# Designing a Minibinder Against a Putative RNA Methyltransferase

The target is a putative dual-specificity RNA methyltransferase, or possibly one domain of it.

Target sequence: MEEKIHLKGVVMEDFVNYAKPSLFLITCKCDWKCCHEANIPITVCQNEPVVRQATKEFLISSIYKAYIDNEITKAVVIGGLEPMLQFEEVLSLLDYFRKQNCNDDFIIYTGYYKEEIEKEIKKLKKYPNVILKYGRYKPNSISHFDETLKIILASDNQYAERIS

Starting binder: NGLVRYNRFRGENIMFVVRNEPKLPDLLEQAKALYDEYSDLIEKFEDYEEDEDATDEEYEELLEEARDLEEEFSGFAIKLRVRA

In silico complex, binder last:
Amino acid sequence: MEEKIHLKGVVMEDFVNYAKPSLFLITCKCDWKCCHEANIPITVCQNEPVVRQATKEFLISSIYKAYIDNEITKAVVIGGLEPMLQFEEVLSLLDYFRKQNCNDDFIIYTGYYKEEIEKEIKKLKKYPNVILKYGRYKPNSISHFDETLKIILASDNQYAERIS
Amino acid sequence: NGLVRYNRFRGENIMFVVRNEPKLPDLLEQAKALYDEYSDLIEKFEDYEEDEDATDEEYEELLEEARDLEEEFSGFAIKLRVRA
Repeated sequence: MEEKIHLKGVVMEDFVNYAKPSLFLITCKCDWKCCHEANIPITVCQNEPVVRQATKEFLISSIYKAYIDNEITKAVVIGGLEPMLQFEEVLSLLDYFRKQNCNDDFIIYTGYYKEEIEKEIKKLKKYPNVILKYGRYKPNSISHFDETLKIILASDNQYAERIS
Repeated sequence: NGLVRYNRFRGENIMFVVRNEPKLPDLLEQAKALYDEYSDLIEKFEDYEEDEDATDEEYEELLEEARDLEEEFSGFAIKLRVRA
């Protein structure tokens, strides 16, 4: 049975979103919570260029093969719009990698806060080497360096933690 | 500047980017963090050498910390080469 994930795009060698060179997967679903909480019209979404990209279905096995064939990348970053709206696909991807005995770090960028996704966190904790970045972007906030990701996050409410 | 290019998968309008370049402010902060982590590791090894009661298990834990830090530094070094 071939499992799949829907993505807007892929960055083969991402040096922006984690301490280590990463495969970056751009997820494709959004619930517009960042716009609603900031009182910004949905028509002026910060992710508008990504929203306009076509969505494609990828075999998880093909993503794994592409990852393994690249000797530079040492982690997988899942971001784009909101990965938690595709949680079952993200979990299937993680499960596939771990079943292949690939224990490289998995980083999931979510706009949700930790308290909003406790059930998802419990499922993710069954796997080693998972990191979550929490928190919706706030336009009037101060950036800061995140010691877990080793990059600068845009809002002071955003932070990452290793959950396993 | 980096090697960012847009590629399509079999006639689909899918964003495919070969490489995102690291950002200079991120590199500077990661370098500072690595410096602090190496400094802390050196102090731990110095304390271990001075401790007459130190155990082999404590030494192995320090070696594991050192290997983890080397892995992070290796990723950072690749970022520097890509940026250059």

Every structure and every binding outcome below is a prediction computed from modeled complexes of target and binder, not a measurement.

## The first strand, its flanking loops and the helix faces

The starting binder is the first baseline. The first design makes two edits in the loop before binder strand 1: Glu12 to Ile and Ile14 to Leu. Glu12 only grazes target Lys56, while Ile14 packs against target Lys56 and Phe58. The pair is computed to be strongly unfavorable, and the baseline stands. The model no longer places the binder with confidence, so there are no new contacts to trust. Ile12 gives up a negative charge near a lysine, which may contribute, but the two edits cannot be separated.

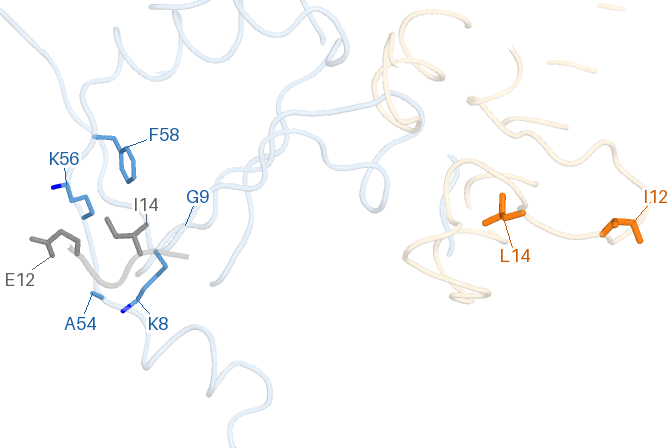
Glu12 to Ile and Ile14 to Leu, with old side chains gray, new ones orange and target residues Lys8, Gly9, Ala54, Lys56 and Phe58 blue. In every panel, a dashed line is a polar contact in that particular model; the text follows the consensus of the predictions, so the two can differ.

The next design edits Arg19 to Met, in the loop after strand 1, and Ile78 to Glu, on helix 2. Arg19 packs on target Glu13 and Phe15 and forms a salt bridge with Glu13; Ile78 packs on target Phe15 and Pro21. This design is computed to be strongly unfavorable and is dropped. Met19 keeps Phe15 but loses Glu13, and Glu78 still lies against Phe15 and Pro21, now reaching Ile72 too. Binder Met15 also loses its backbone hydrogen bonds with target Lys8 and Val10. A likely factor is that methionine has no charge to offer Glu13.

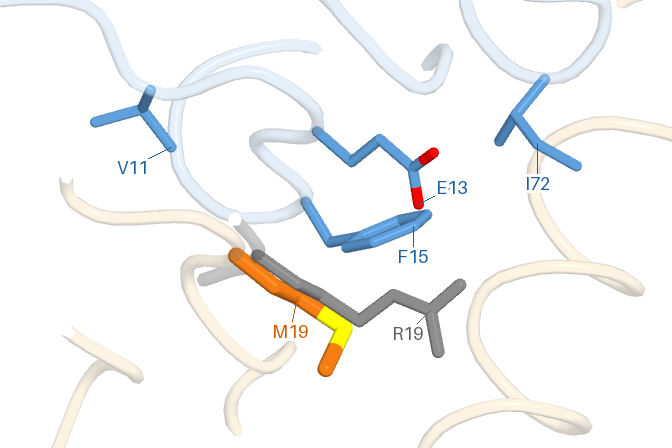
Arg19 to Met, with target residues Val11, Glu13, Phe15 and Ile72.

Another design changes Pro22 to Asn, in the loop leading to helix 1, and Glu29 to Asp, on that helix. Pro22 packs on target Phe15, and Glu29 on target Phe145. Together the edits are computed to be strongly unfavorable, so the baseline is kept. The binder's placement becomes uncertain. Asparagine is more polar than proline and aspartate is shorter than glutamate, so either contact may suffer; the pair does not show which matters.

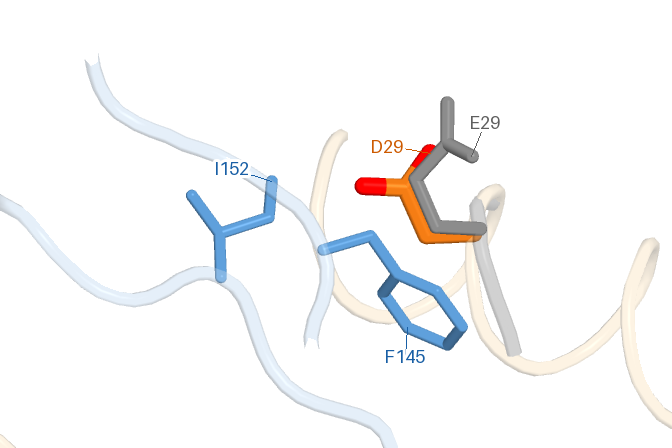
Glu29 to Asp, with target residues Phe145 and Ile152.

## Strand 1, helix 1 and the outlying loops

Here the edits are Phe16 to Tyr, on strand 1, and Gln30 to Trp, on helix 1. Phe16 packs on target Met12. Gln30 packs on target Lys150, and its side chain hydrogen-bonds to the backbone of target Ala19. The pair is computed to be favorable, and both edits carry forward into a new baseline. Tyr16 keeps Met12, while Trp30 packs on Ala19, Phe145 and Lys150. Elsewhere, binder Glu72 gains a salt bridge with Lys150, whereas Glu71 loses its own with target Lys20. The broad aromatic surface of Trp30 probably helps, though Tyr16 may share the credit.

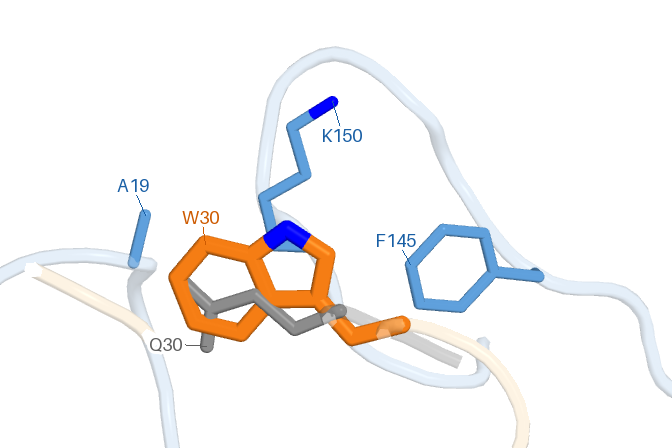
Gln30 to Trp, with target residues Ala19, Phe145 and Lys150.

From this baseline, a design edits Phe9 to Leu, in an early loop, and Pro25 to Ala, at the start of helix 1. Phe9 has no steady target contact, and Pro25 only brushes target Ile152. The result is computed to be neutral, and the baseline is unchanged. Leu9 still has no steady partner, Ala25 touches Ile152 as lightly as before, and binder Met15 now packs on target Gly9. Such small changes in contact fit a small effect.

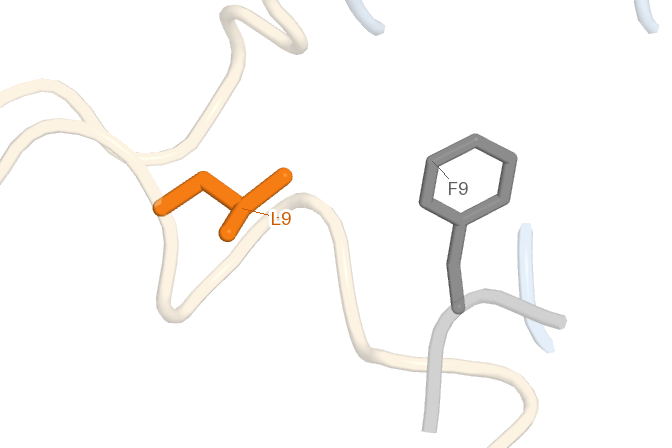
Phe9 to Leu, with no target residue close enough to be drawn.

Val4 to Leu and Gly11 to Leu come next, both in loops and both at positions without steady target contact. Despite that, the design is computed to be strongly unfavorable, and neither edit is kept. Confidence in the binder's placement is lost. The baseline contacts do not explain why; leucine's added bulk might disturb the binder itself, especially in place of glycine.

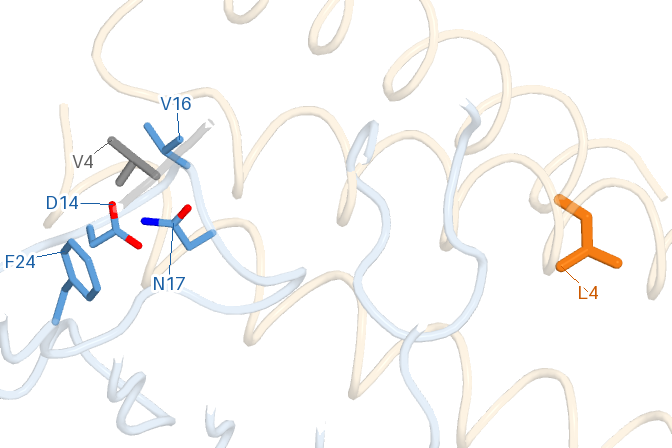
Val4 to Leu, with target residues Asp14, Val16, Asn17 and Phe24.

Pro25 to Ala now returns, paired with Glu21 to Lys in the loop before helix 1. Glu21 lightly touches target Phe15 and Val16, and Pro25 lightly touches Ile152. This combination is computed to be favorable, and both edits join the baseline. Their own light contacts stay the same, but the pose shifts: binder Asn20 trades a backbone hydrogen bond with Phe15 for one from its side chain to Phe15's backbone, and Lys23 loses its packing on Val16. Lys21 puts a positive charge near a target loop that carries Glu13 and Asp14, which may help, although no salt bridge appears and the edit is not tested alone.

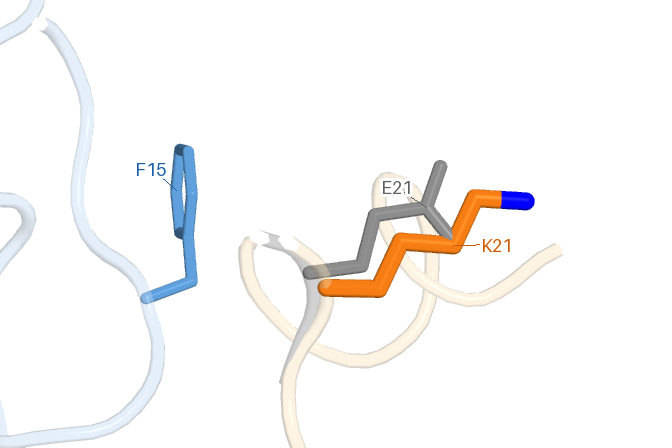
Glu21 to Lys, with target residue Phe15.

## Around target Phe15 and along the strand

The next design edits Pro22 to Leu and Asp26 to Leu. Pro22 packs on target Phe15; Asp26, on helix 1, packs on target Ile151, and its side chain hydrogen-bonds to the backbone of Ile152. The pair is computed to be strongly unfavorable, leaving the baseline as it was. No trustworthy placement remains. Leucine's side chain cannot make the hydrogen bond that Asp26 makes, a plausible cause, but Leu22 may also contribute.

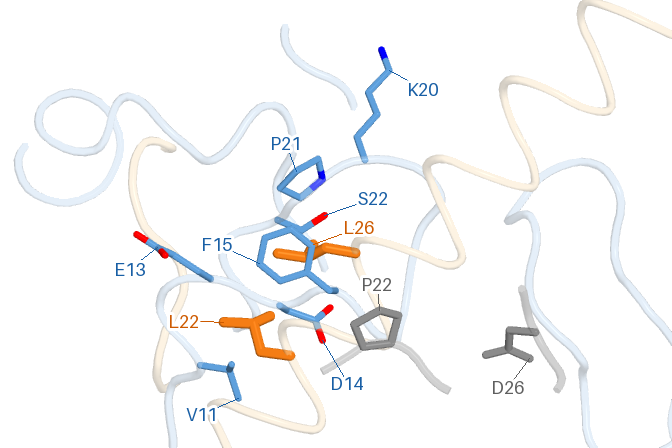
Pro22 to Leu and Asp26 to Leu, with target residues Val11, Glu13, Asp14, Phe15, Lys20, Pro21 and Ser22.

Two smaller changes follow: Val18 to Leu, just after strand 1, and Val82 to Ala, on helix 2. Val18 shares a backbone hydrogen bond with target Glu13, and Val82 packs on target Phe15. The design is computed to be neutral and is not carried forward. Both contacts survive, although the pose shifts and binder Asn20 loses its packing on Val11. Retaining the main contacts probably accounts for the small effect.

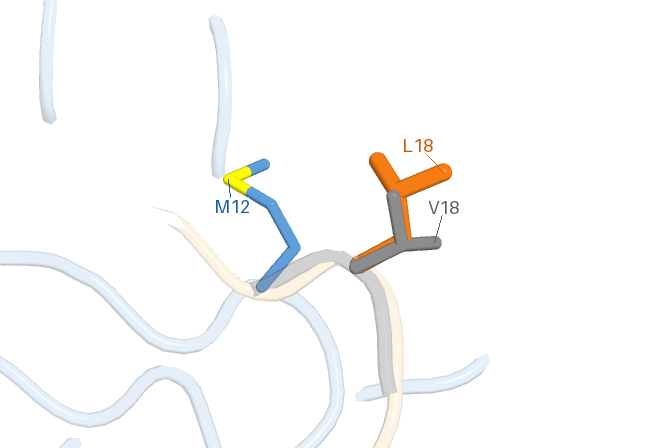
Val18 to Leu, with target residue Met12.

Now Val17 to Trp, on strand 1, is combined with Val82 to Trp. Val17 packs on target Val11 and shares backbone hydrogen bonds with Val10 and Met12; Val82 packs on Phe15. This design is computed to be strongly unfavorable, and the baseline holds. Trp17 packs on Met12 and Glu13 instead, without the backbone hydrogen bonds, while Trp82 reaches Phe15 and Ile72. Binder Met15 also loses its backbone pairing with Lys8 and Val10. The bulk of tryptophan probably forces the strand out of register with these partners, though the two edits are not separated.

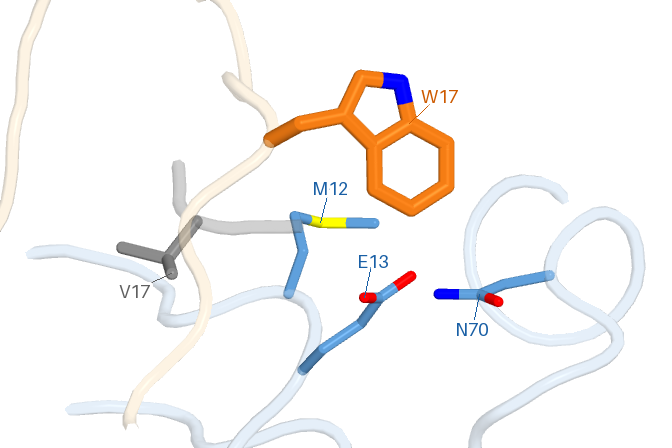
Val17 to Trp, with target residues Met12, Glu13 and Asn70.

Pro22 changes again, this time to Thr, together with Ala33 to Lys on helix 1. Pro22 packs on target Phe15, and Ala33 on target Phe145. The outcome is computed to be strongly unfavorable, so both edits are discarded. Thr22 hydrogen-bonds through its side chain to the backbone of Phe15, and Lys33 packs on Phe145 and Glu147 with a new salt bridge to Glu147. Yet binder Glu37 loses its salt bridge with target Lys150. The added contacts evidently do not compensate in the prediction, and the contacts alone do not settle why.

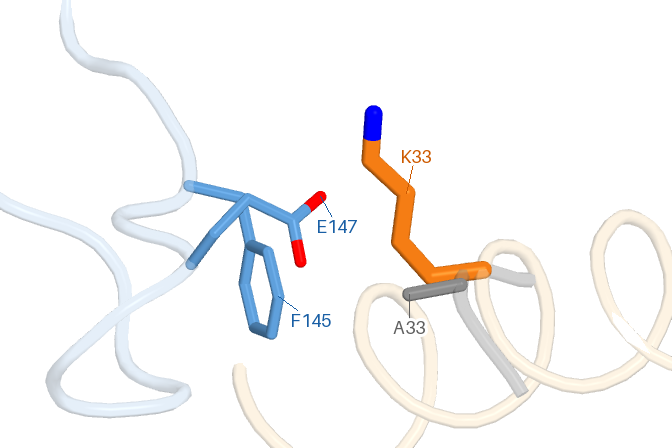
Ala33 to Lys, with target residues Phe145 and Glu147.

## The binder loops and the helix 1 patch

The next design edits Arg5 to Gln and Asn20 to Asp, both in loops. Arg5 has no steady target contact. Asn20 packs on target Val11, Asp14 and Val16, shares a backbone hydrogen bond with Glu13, and uses its side chain to hydrogen-bond to Asp14 and to the backbone of Phe15. The pair is computed to be strongly unfavorable and is rejected. Asp20 merely skims Val16, and binder Met15 loses its backbone hydrogen bonds with Lys8 and Val10. Aspartate's negative charge is likely repelled by Glu13 and Asp14.

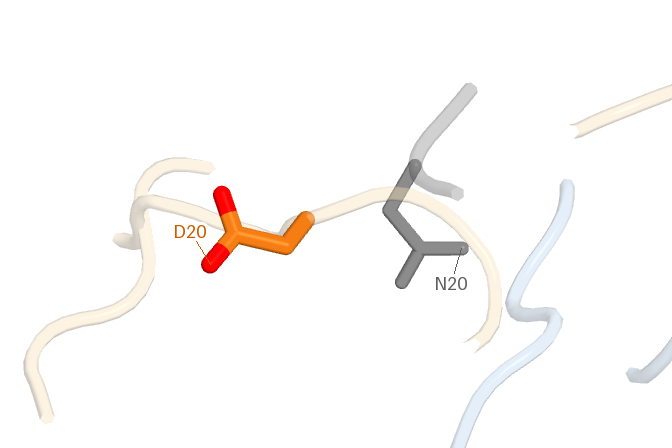
Asn20 to Asp, with no target residue close enough to be drawn.

Arg5 to Ala is then paired with Trp30 to Tyr. Arg5 again lacks a steady contact, while Trp30 packs on target Ala19, Phe145 and Lys150. This too is computed to be strongly unfavorable, and the baseline remains. Tyr30 keeps Phe145 and Lys150 but loses Ala19, even as binder Glu71 regains a salt bridge with Lys20. Tyrosine's smaller ring system probably covers less of the patch.

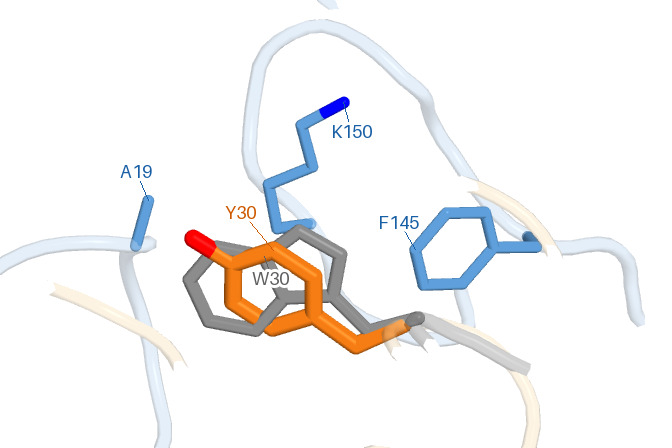
Trp30 to Tyr, with target residues Ala19, Phe145 and Lys150.

Ile14 to Val and Glu29 to Arg form the next design. Ile14 packs on target Lys8, Gly9, Lys56 and Phe58; Glu29 packs on Phe145 and Ile152. Their combination is computed to be strongly unfavorable and is set aside. The model cannot settle on a placement. Valine is smaller than isoleucine and may fill its site less well, but the charge reversal at position 29 is an equally open explanation.

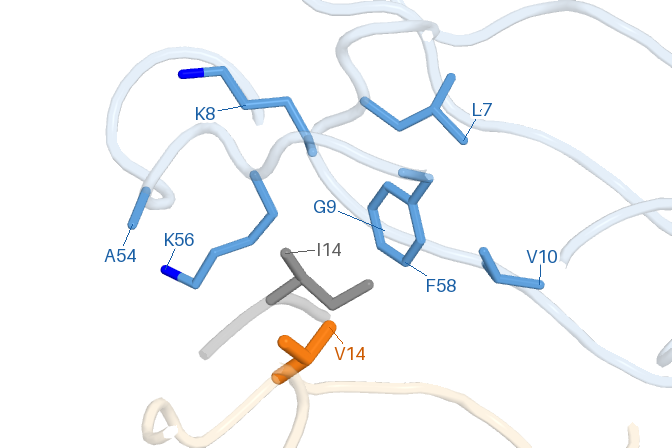
Ile14 to Val, with target residues Leu7, Lys8, Gly9, Val10, Ala54, Lys56 and Phe58.

Next come Arg5 to Glu and Asn13 to His, again in loops. Arg5 has no steady contact, and Asn13 barely meets target Ala54. The design is computed to be neutral, and the baseline is retained. Glu5 remains without a steady partner, while His13 shares a backbone hydrogen bond with Ala54. That bond does not depend on the new side chain's chemistry, so it says little in favor of histidine.

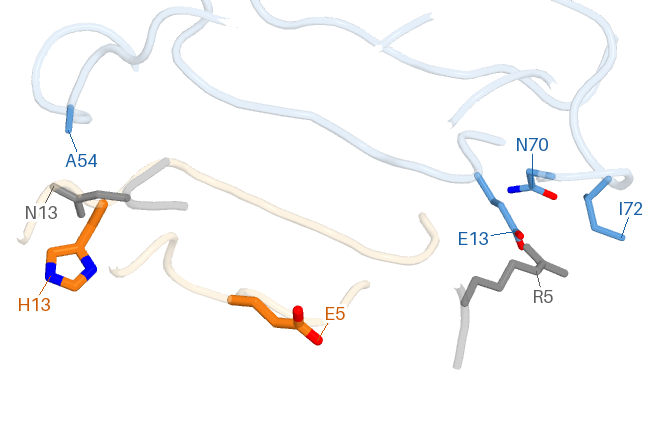
Arg5 to Glu and Asn13 to His, with target residues Glu13, Ala54, Asn70 and Ile72.

Lys23 to Leu, in the loop before helix 1, is joined with Trp30 to Leu. Lys23 lightly touches target Val16; Trp30 covers Ala19, Phe145 and Lys150. The design is computed to be strongly unfavorable, and the baseline stays. Leu23 packs on Val16, but Leu30 loses Ala19, binder Glu72 no longer packs on Lys150, and Met15 loses its backbone hydrogen bond with Lys8. Leucine is smaller than tryptophan and not aromatic, a probable reason for the weaker coverage.

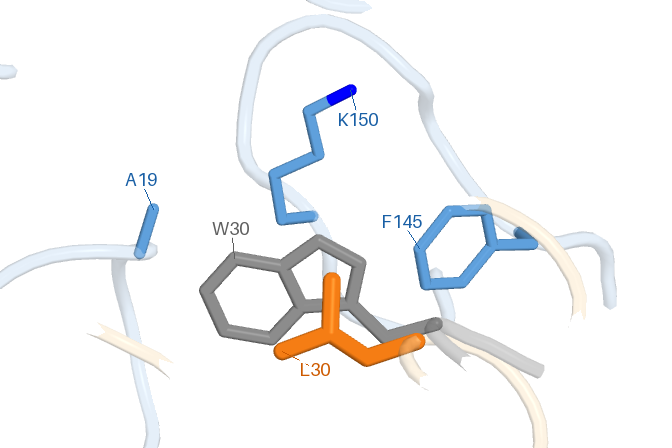
Trp30 to Leu, with target residues Ala19, Phe145 and Lys150.

Arg19 to Met appears again, now with Lys23 to Tyr. Arg19 packs on target Glu13 and Phe15 and holds its salt bridge with Glu13; Lys23 lightly touches Val16. The pair is computed to be strongly unfavorable, and neither edit enters the baseline. Met19 still packs on both partners but has lost the salt bridge, and Tyr23 packs on Val16. Binder Met15 again loses its backbone pairing with Lys8 and Val10. The missing positive charge at position 19 is a likely contributor.

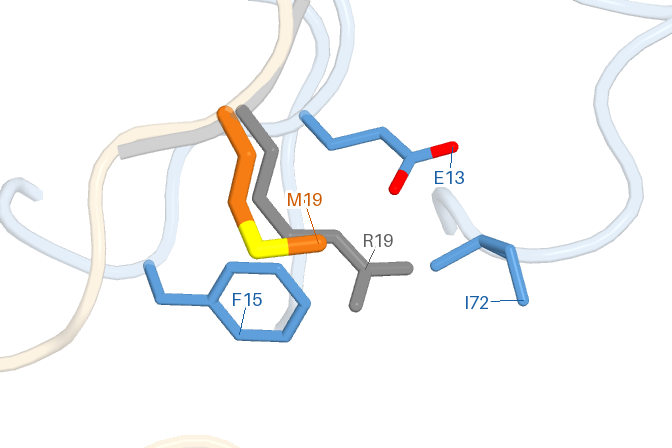
Arg19 to Met, with target residues Glu13, Phe15 and Ile72.

## The complete interface

The best design overall is the baseline carrying Phe16 to Tyr, Glu21 to Lys, Pro25 to Ala and Gln30 to Trp. Compared with the starting binder, it is computed to be strongly favorable, with a confidently predicted interface.

Final binder: NGLVRYNRFRGENIMYVVRNKPKLADLLEWAKALYDEYSDLIEKFEDYEEDEDATDEEYEELLEEARDLEEEFSGFAIKLRVRA

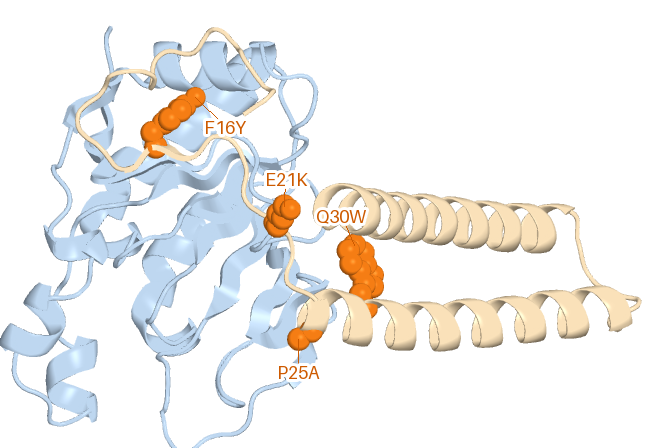
The whole final complex, with the target pale blue, the binder pale orange and the side chains that differ from the start as orange spheres.

## What this target wants from a binder

The predictions favor a binder strand that keeps its backbone pairing with the target: Met15 with Lys8 and Val10, and Val17 with Val10 and Met12. Val17 suits this edge, whereas tryptophan there is risky. Just before the strand, Ile14 is worth keeping against Lys56 and Phe58; leucine and valine both appear in failed pairs, though neither is tested alone.

Beside the strand, position 19 favors a positive charge facing Glu13, and position 20 favors neutral asparagine over aspartate near Glu13 and Asp14. Pro22 is best left against Phe15, since asparagine, leucine and threonine all occur in unfavorable pairs. Lys21 is promising but unproven on its own.

On helix 1, position 30 favors a large aromatic side chain over Ala19, Phe145 and Lys150. Tryptophan is in the best design, while tyrosine and leucine each fall in poor pairs. Asp26 and Glu29 are safer kept, as is a small residue at 33. Acids at 37 and 72 suit Lys150.

Position 5 tolerates glutamate, and position 82 tolerates alanine, each in a neutral pair. Lack of contact is still no license for change: the design with leucines at 4 and 11 is predicted to fail. Above all, avoid adding negative charge near Glu13 and Asp14, or bulk along the paired strand.